# Nanobody design against a DUF11 domain-containing protein

The target was a DUF11 domain-containing protein from a Euryarchaeota archaeon.

Target sequence: MSFLEGIEKQEVPPPEPPRPTVKAPPGTFGLKVELKGADATTLTAGTSQDFEVLITNTGHEDDTIRVRVDLLYGTQETELPEWTVKVHGIEDKAWDVTFTKIYEKEIRLIAGGTRELTVAVTCPRGARFGDKVNVVVTGISSSDPDVQAKGNITAAARSAVVAVKTSIGHERTRRRTSGFSASSPPPRSAVTCSSRA

Starting nanobody, numbered sequentially along the chain: EVQLQASGGGLVQAGGSLRLSCAASGSNFYVHSWAWYRQSPGKERELVAKSQGRRTGYADSVKGRFTISNDAAKNTVDLQMNSLKPEDTAVYYCNAIISSTKDISDPTDNVWGQGTQVTVSS

Predicted starting complex, target first:
Amino acid sequence: MSFLEGIEKQEVPPPEPPRPTVKAPPGTFGLKVELKGADATTLTAGTSQDFEVLITNTGHEDDTIRVRVDLLYGTQETELPEWTVKVHGIEDKAWDVTFTKIYEKEIRLIAGGTRELTVAVTCPRGARFGDKVNVVVTGISSSDPDVQAKGNITAAARSAVVAVKTSIGHERTRRRTSGFSASSPPPRSAVTCSSRA
Amino acid sequence: EVQLQASGGGLVQAGGSLRLSCAASGSNFYVHSWAWYRQSPGKERELVAKSQGRRTGYADSVKGRFTISNDAAKNTVDLQMNSLKPEDTAVYYCNAIISSTKDISDPTDNVWGQGTQVTVSS
């Protein structure tokens, strides 16, 4: 094929850096991440709650899904004990999610397939009233990185203060002296359970 | 409406250094978390580093060589890459998790920047 002689070549603009883009027709790859049941809670320090997360391949092709879990804290929480998050249902061993070491796990899902994960969220023993975490579970198609989905779990710490021991006079709130010796007890906890938006 | 613009890529010899930068622009947003991803030809995109306030995390392959840092006042994140190896050759993408307020319970969005090429020659 002869080139087009006599036509001034058009300047080619600089290529834009690539973004994740869909290359296959719409619907070839698809994802959904859903919370089955609760997606929010308040927890007393040191207690845990399980959340059920469903990851569904809604596309028409089998796919490998990269699962990323992010823990979003409020600002200036680096000195506080971390919330513990464990993910079950990918491998035989639970996946311990930490912030300081990046982990992604892969799951294989046939078209239309669903994987159920159990995400156990533990409020740290040192948590203070109003401490909170947003646990973001993201699925990313390995076949088409523009195909992503996420689910969110929000958890807030209830007061770490336990009731003063009923045997008054013999206990001086031993382990919990900081709970009452803090600048003030938390506001009425019933009210603060609304610390969720 | 929020856009990320990455910069700072280029060609460098093995053992060299580069600093990537990413800036978020738009109105009425707060960045909760930053991340850098990379994708080499023929490979899957991988998470390289993440930053949230003063918390940071790194992939094993870059730990000790790369440093992520953010500036909340400027809505920027940087990736300082030292002791570069040919295996670090990739397109690098910045990512931000944003919302309309500082409240992590508000609805969040993922925003991706355009990639910037890093090439490490042996």

All structures and outcomes here were computed, and no affinity was measured.

## CDR2 and the surface around target F99

The Q52->L + G57->L candidate was predicted to bind less avidly than the starting design. Binder Q52 had hydrogen-bonded to the backbone of target L71 and Y73 while lying against L72 and F99. Leucine cannot make those bonds and only touched Y73. Binder L57 reached target F99, but the nanobody shifted and its D103 lost a salt bridge to target K132. The missing backbone bonds were a plausible cause, though the paired substitutions left that open.

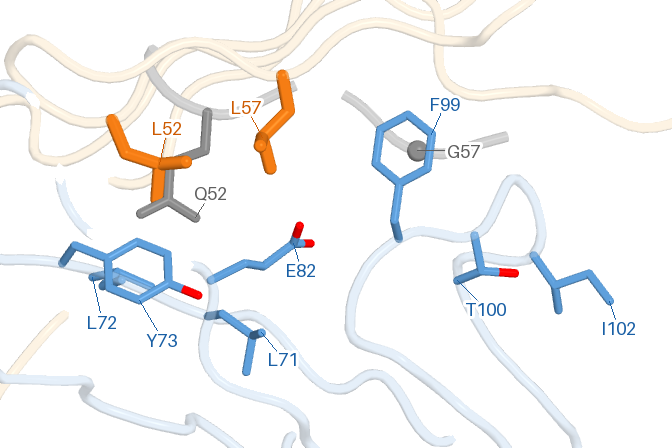
Q52->L + G57->L near target L71, L72, Y73 and F99, with old side chains in gray, new ones in orange and target residues in blue. Dashes in these pictures mark polar contacts in a single prediction; a bond that most other predictions lack is treated as absent in the text.

G57->Y alone was probably a neutral change. The glycine had only grazed target F99, T100 and I102, whereas tyrosine rested on T100. Binder T108 and D109 also gained polar contacts with target N152 and K150, respectively. These additions brought no predicted benefit, and the starting nanobody remained the working design.

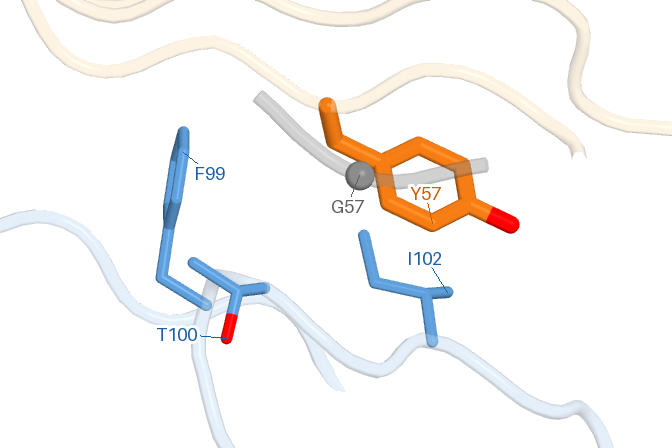
G57->Y beside target F99, T100 and I102.

R54->T left predicted binding on par with the working design and was not kept. The arginine had only brushed target T78, and threonine made no lasting contact, so there was apparently little to lose in this pose.

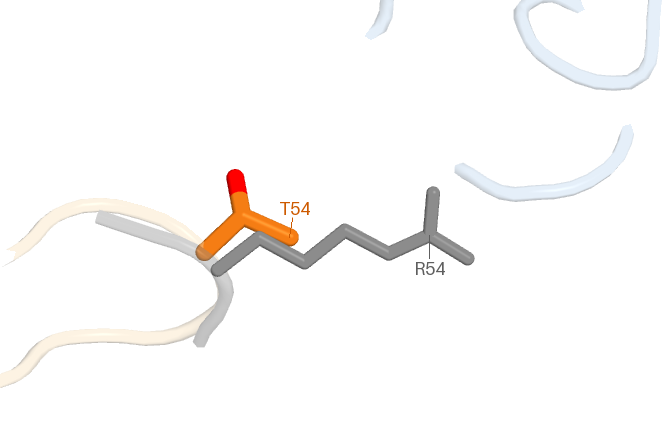
R54->T with the old binder laid onto the new pose, where no target residue is close enough to be drawn.

Evaluated next, R54->K + R55->N was predicted to bind about as strongly as the working design. Binder R55 had lain against target Y73, T78 and F99 and formed a salt bridge with E82. In a shifted pose, asparagine kept the F99 contact and hydrogen-bonded to the backbone of target L80, while binder K54 met target E77. The E82 salt bridge thus appeared replaceable. Neither substitution was carried forward.

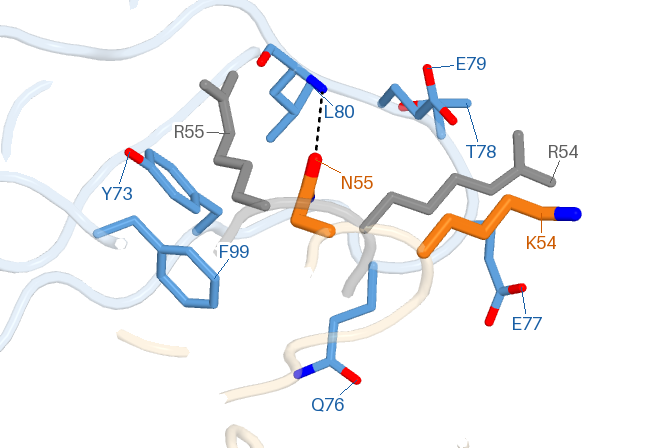
R54->K + R55->N near target Y73, E77, T78, L80 and F99.

## The target's strands and their edge

For T56->I + T108->V, predicted binding moved upward, and the pair entered the working design. Position 56 in CDR2 only skimmed target F99 and T100, before and after. In CDR3, valine kept the backbone hydrogen bond that T108 had made to target K150 and added contacts with L72 and V136. As the pose adjusted, binder S105 met target T154 and binder D109 paired with target K150.

Valine resembles threonine in shape but has a methyl in place of the hydroxyl, which suits nonpolar neighbors. That made position 108 the likelier source of the gain, although neither substitution was tried alone.

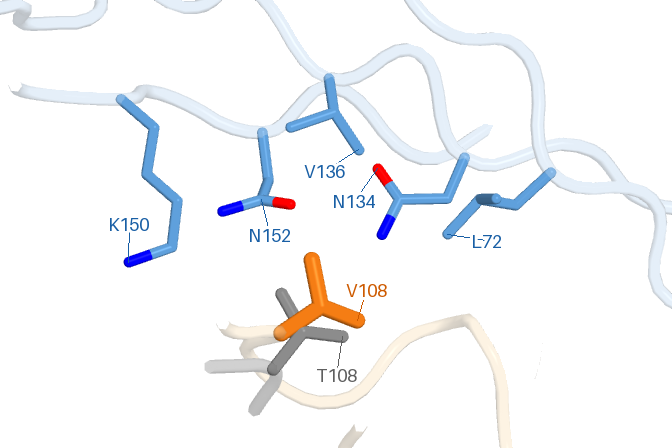
T108->V beside target L72, V136 and K150.

What K50->D + R55->I did to predicted binding was weaken it greatly. Binder K50 had formed a salt bridge with target D70, and both K50 and R55 had leaned on target F99. The candidate could not be placed reliably on the target, so its contacts were unknown. An aspartate facing D70 would be expected to turn attraction into repulsion, but the isoleucine may also have contributed. The pair was discarded.

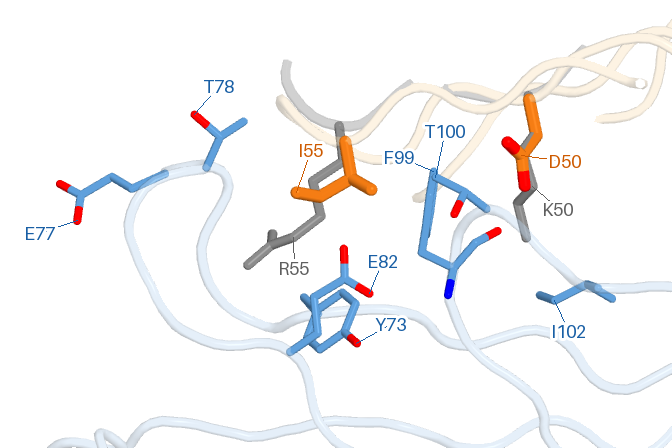
K50->D + R55->I laid onto the earlier design's pose, near target Y73, E77, F99 and I102.

The K50->F + S105->G candidate was expected to bind far less avidly than the working design and was also dropped. Phenylalanine held neither of the lysine's partners, target D70 and F99. Glycine gave up the serine's contact with target T154, and the displaced binder lost the hydrogen bond from its Q52 to the target Y73 backbone. Both candidates lacking K50 had fared very poorly, suggesting that its positive charge anchored CDR2, though each carried a second substitution.

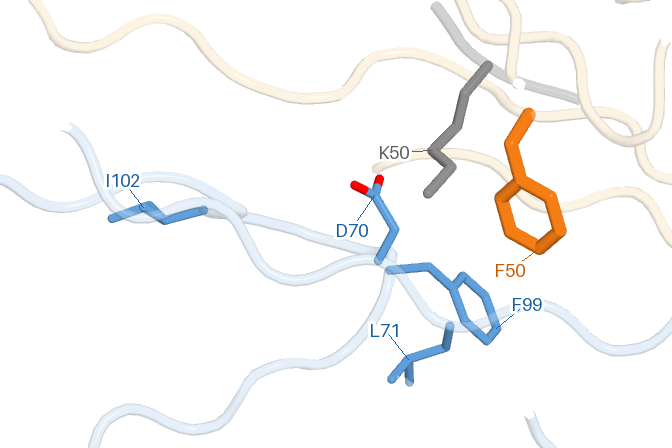
K50->F near target D70, L71, F99 and I102.

R54->G was probably neutral, and the working design stayed as it was. Arginine had only grazed target Q76, E77 and T78, and glycine remained at the fringe of Q76 and T78. As with threonine, removing a scarcely engaged side chain seemed to cost little.

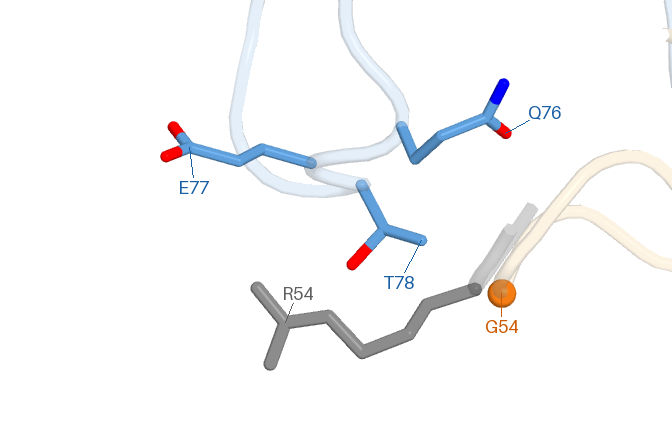
R54->G near target Q76, E77 and T78.

## CDR1 and the base of CDR3

H32->Q + S100->K was predicted to give a better binder and became part of the working design. Glutamine lay against target L72 just as histidine had, and binder position 100 had no stable target contact as either residue. The direct contacts therefore did not explain the gain.

The pose did move, however. Binder Y30 now rested on target T75 and hydrogen-bonded to it, and framework L47 met target T100, while a salt bridge between binder E44 and target R66 was among the contacts lost. The benefit may have come from this reseating and could not be assigned to either substitution.

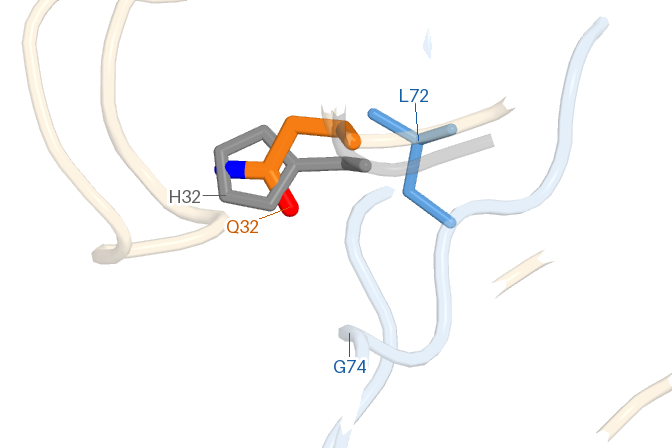
H32->Q beside target L72 and G74.

Evaluated on that background, N110->D was predicted to bind more strongly and was carried forward. The asparagine had simply touched target R68. With a shift in pose, aspartate formed salt bridges to both R68 and K150. Since this substitution stood alone, the gain was its own, most plausibly because it put a negative charge between two basic target residues with almost no change in size.

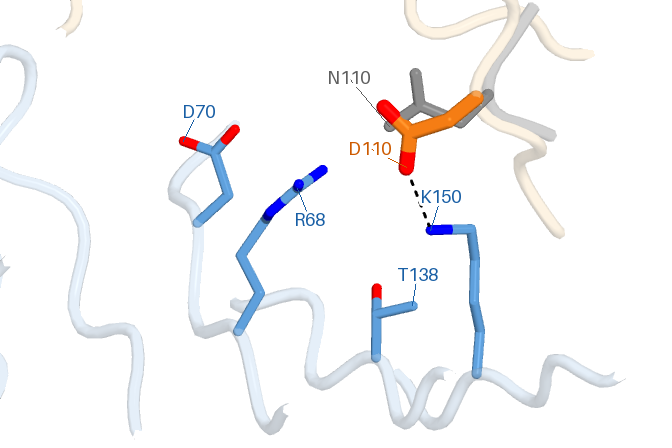
N110->D among target R68, D70, T138 and K150.

## Around the target's L71 to T78 stretch

With Q52->L + I104->N, predicted binding went sharply downward, and the pair was rejected. Leucine again forfeited the bonds to the backbone of target L71 and Y73. Binder I104 had nestled against target Y73, K132, V133 and N134. Asparagine kept the backbone bond to N134 and added a hydrogen bond to the target L72 backbone, but no longer touched V133. Binder Y30 also left target T75. A polar group in a partly greasy site may have compounded the loss at position 52.

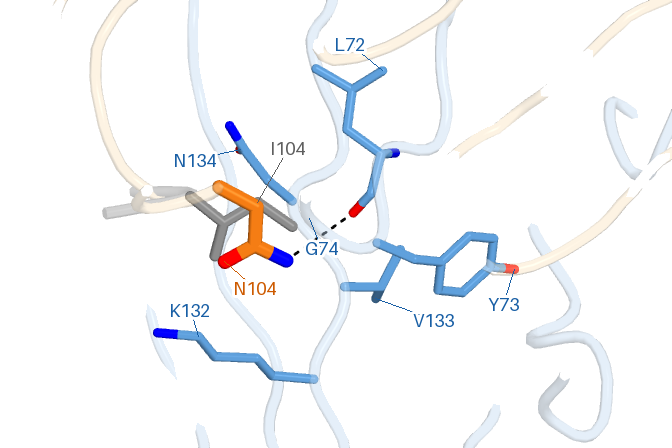
I104->N among target L72, Y73, G74, K132, V133 and N134.

The modelled effect of Q52->S alone was to weaken binding, so glutamine stayed. Serine retained the bond to the target Y73 backbone and the contact with F99, but reached neither L71 nor L72. Binder Y30 lost target T75, and a new backbone bond between binder G53 and target Y73 did not compensate. Taken with the leucine candidates, this suggested that position 52 needed both length and a polar tip.

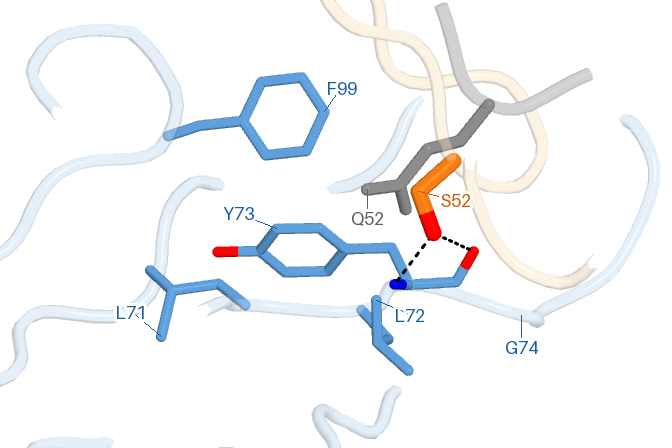
Q52->S beside target L71, L72, Y73 and F99.

The R54->G candidate, made this time from the updated working design, was predicted to bind less avidly and was set aside. By now binder R54 sat against target T78, which glycine scarcely reached. The pose moved, breaking the contacts of binder Y30 with target T75 and of binder Q52 with the target L71 backbone. A substitution that had been neutral earlier carried a cost here, perhaps because the arginine had come to support the pose.

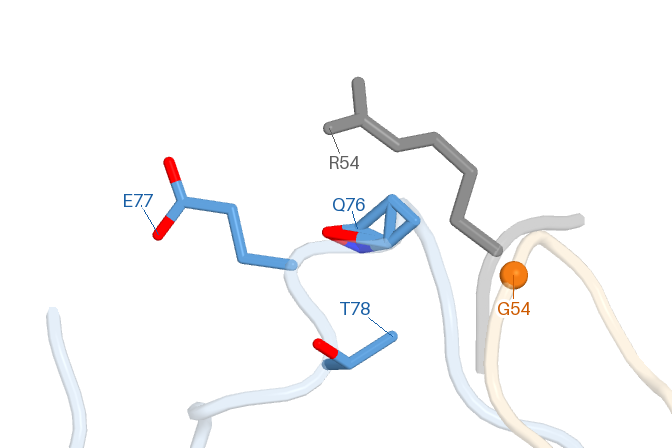
R54->G beside target Q76, E77 and T78.

Q32->Y + R54->G was expected to make a much worse binder and was not adopted. Tyrosine kept the glutamine's contact with target L72 and extended to T75, while binder Y30 lost its hold on T75 and position 54 left T78. The drop was larger than for R54->G alone, suggesting that the bulky ring added a penalty, possibly by displacing Y30.

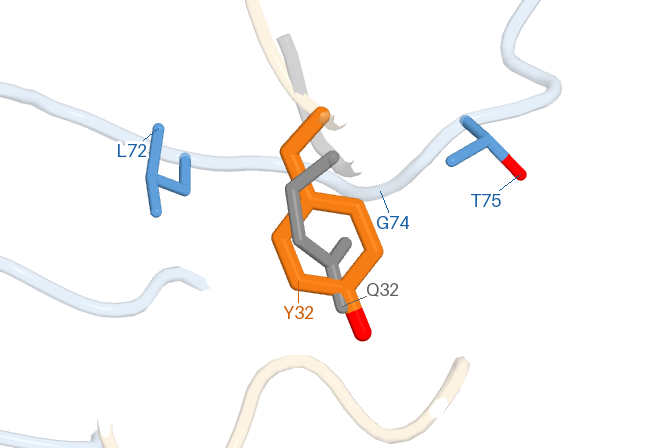
Q32->Y near target L72, G74 and T75.

Y58->F + I104->V left computed binding about level with the working design, which was unchanged. Either ring at position 58 only brushed target T100. Valine preserved the backbone bond to target N134 and the contacts with Y73 and K132, trading those with V133 and N134 for L72 and G74. A smaller branched, nonpolar side chain appeared adequate here.

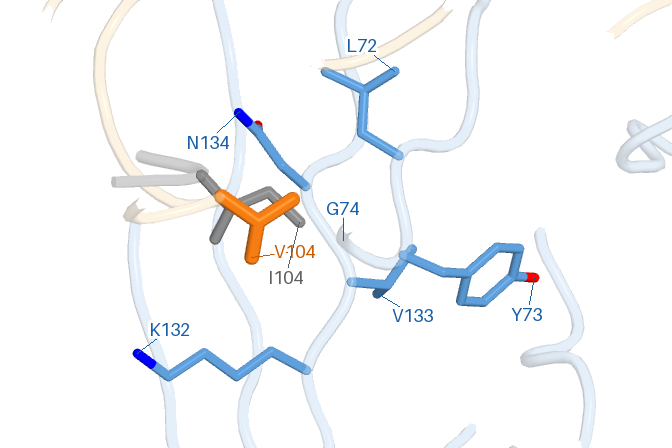
I104->V among target L72, Y73, G74, K132, V133 and N134.

## Side chains bordering the core

Once evaluated, S33->F + D106->S was predicted to bind far more weakly and was discarded. Binder S33 had hardly reached target L72, whereas phenylalanine pressed against D70, L72 and F99. Position 106 stayed marginal to target N134. The nanobody shifted, losing the bonds from its Q52 to target L71 and its Y30 to target T75. The ring may have crowded a surface already served by binder K50 and Q52, though its effect was not isolated.

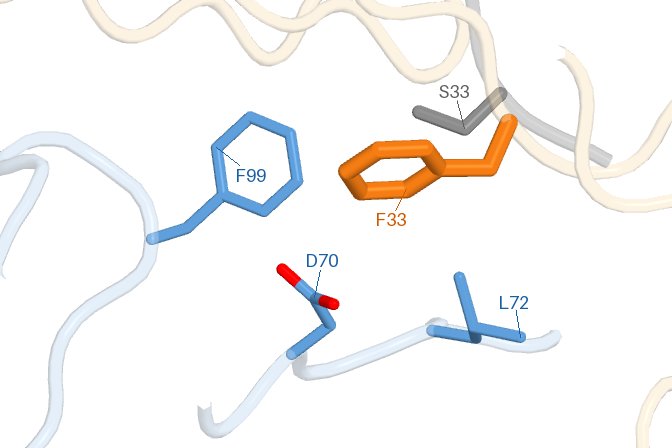
S33->F beside target D70, L72 and F99.

For G53->L + D106->Y, the predicted direction was downward, and neither was kept. Leucine lay against target T75 and Q76, where glycine had only skimmed T75, and tyrosine made just glancing contact with target N134 and N152. The same bonds from binder Y30 and Q52 disappeared. Added bulk near T75 may have cost more than it supplied, although position 106 could have shared the blame.

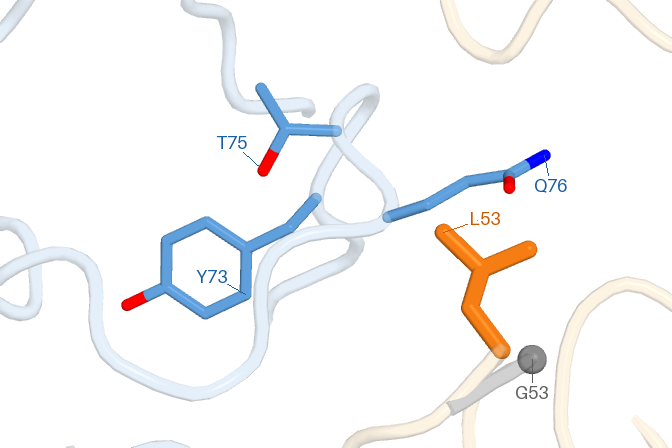
G53->L near target Y73, T75 and Q76.

What R55->E + Y58->N was predicted to do was weaken binding severely, leaving the working design in place. Binder R55 had lain along target Y73 and F99 and hydrogen-bonded to the L80 backbone. Glutamate merely touched L80, and binder N58 made no stable contact. The pose shifted, and the Y30 and Q52 bonds to target T75 and L71 were lost again.

Asparagine had been tolerated at position 55 in an earlier candidate, so a positive charge was not clearly required. A negative one near the target's acidic E77 to E82 loop was a plausible liability, as was losing the ring at binder position 58.

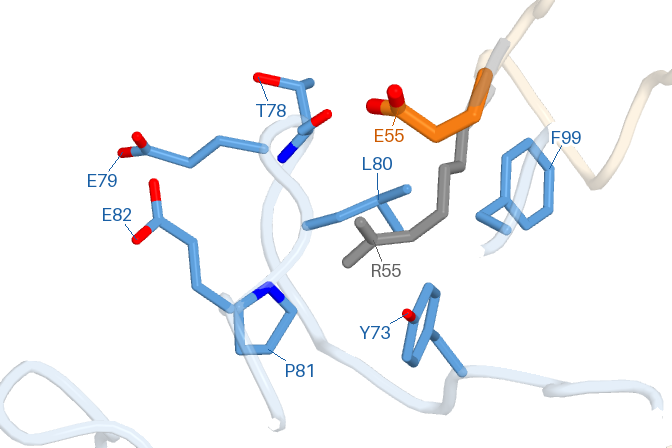
R55->E near target Y73, E79, L80, E82 and F99.

## The assembled interface

The best design carried H32->Q + T56->I + S100->K + T108->V + N110->D. It was predicted to bind far better than the starting nanobody, with a confidently modelled interface.

Final sequence: EVQLQASGGGLVQAGGSLRLSCAASGSNFYVQSWAWYRQSPGKERELVAKSQGRRIGYADSVKGRFTISNDAAKNTVDLQMNSLKPEDTAVYYCNAIISKTKDISDPVDDVWGQGTQVTVSS

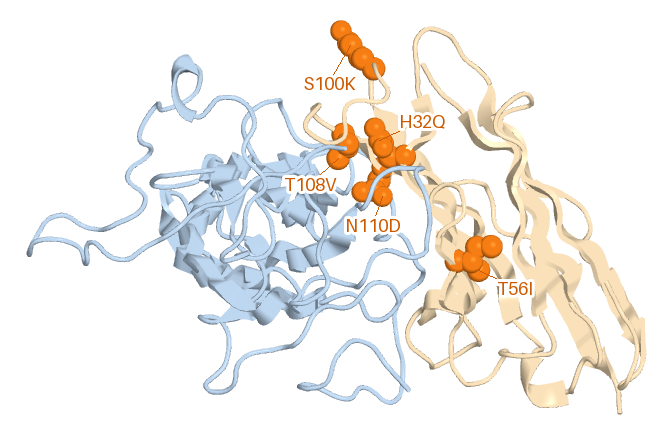
The final complex, with the target in pale blue, the binder in pale orange and side chains that differ from the start as orange spheres.

The predictions favored a binder that covered target L72, Y73 and F99 and secured that patch with well-placed polar groups. In CDR2, this meant a positive side chain at 50 facing target D70 and a glutamine at 52 spanning the backbone of target L71 and Y73. Arginine at 54 was worth keeping once it rested on target T78, and position 55 suited a residue able to touch target F99 and hydrogen-bond to the neighboring loop.

In CDR3, the predictions favored a branched, nonpolar residue at 104, valine at 108 against target V136, and aspartate at 110 between target R68 and K150, the only gain traced to a single substitution. In CDR1, they favored Q32 on target L72 and Y30 on target T75. That Y30 contact vanished in every candidate made from the best design that was predicted to be weaker.

They argued against removing the charge at binder position 50, shortening 52 or making it nonpolar, and deleting the side chain at 54 in the final pose. On evidence from paired substitutions only, they also disfavored acid at 55, a polar residue at 104, and bulk at 32, 33 or 53. Extra contacts were no gain when they came at the expense of the existing hydrogen bonds.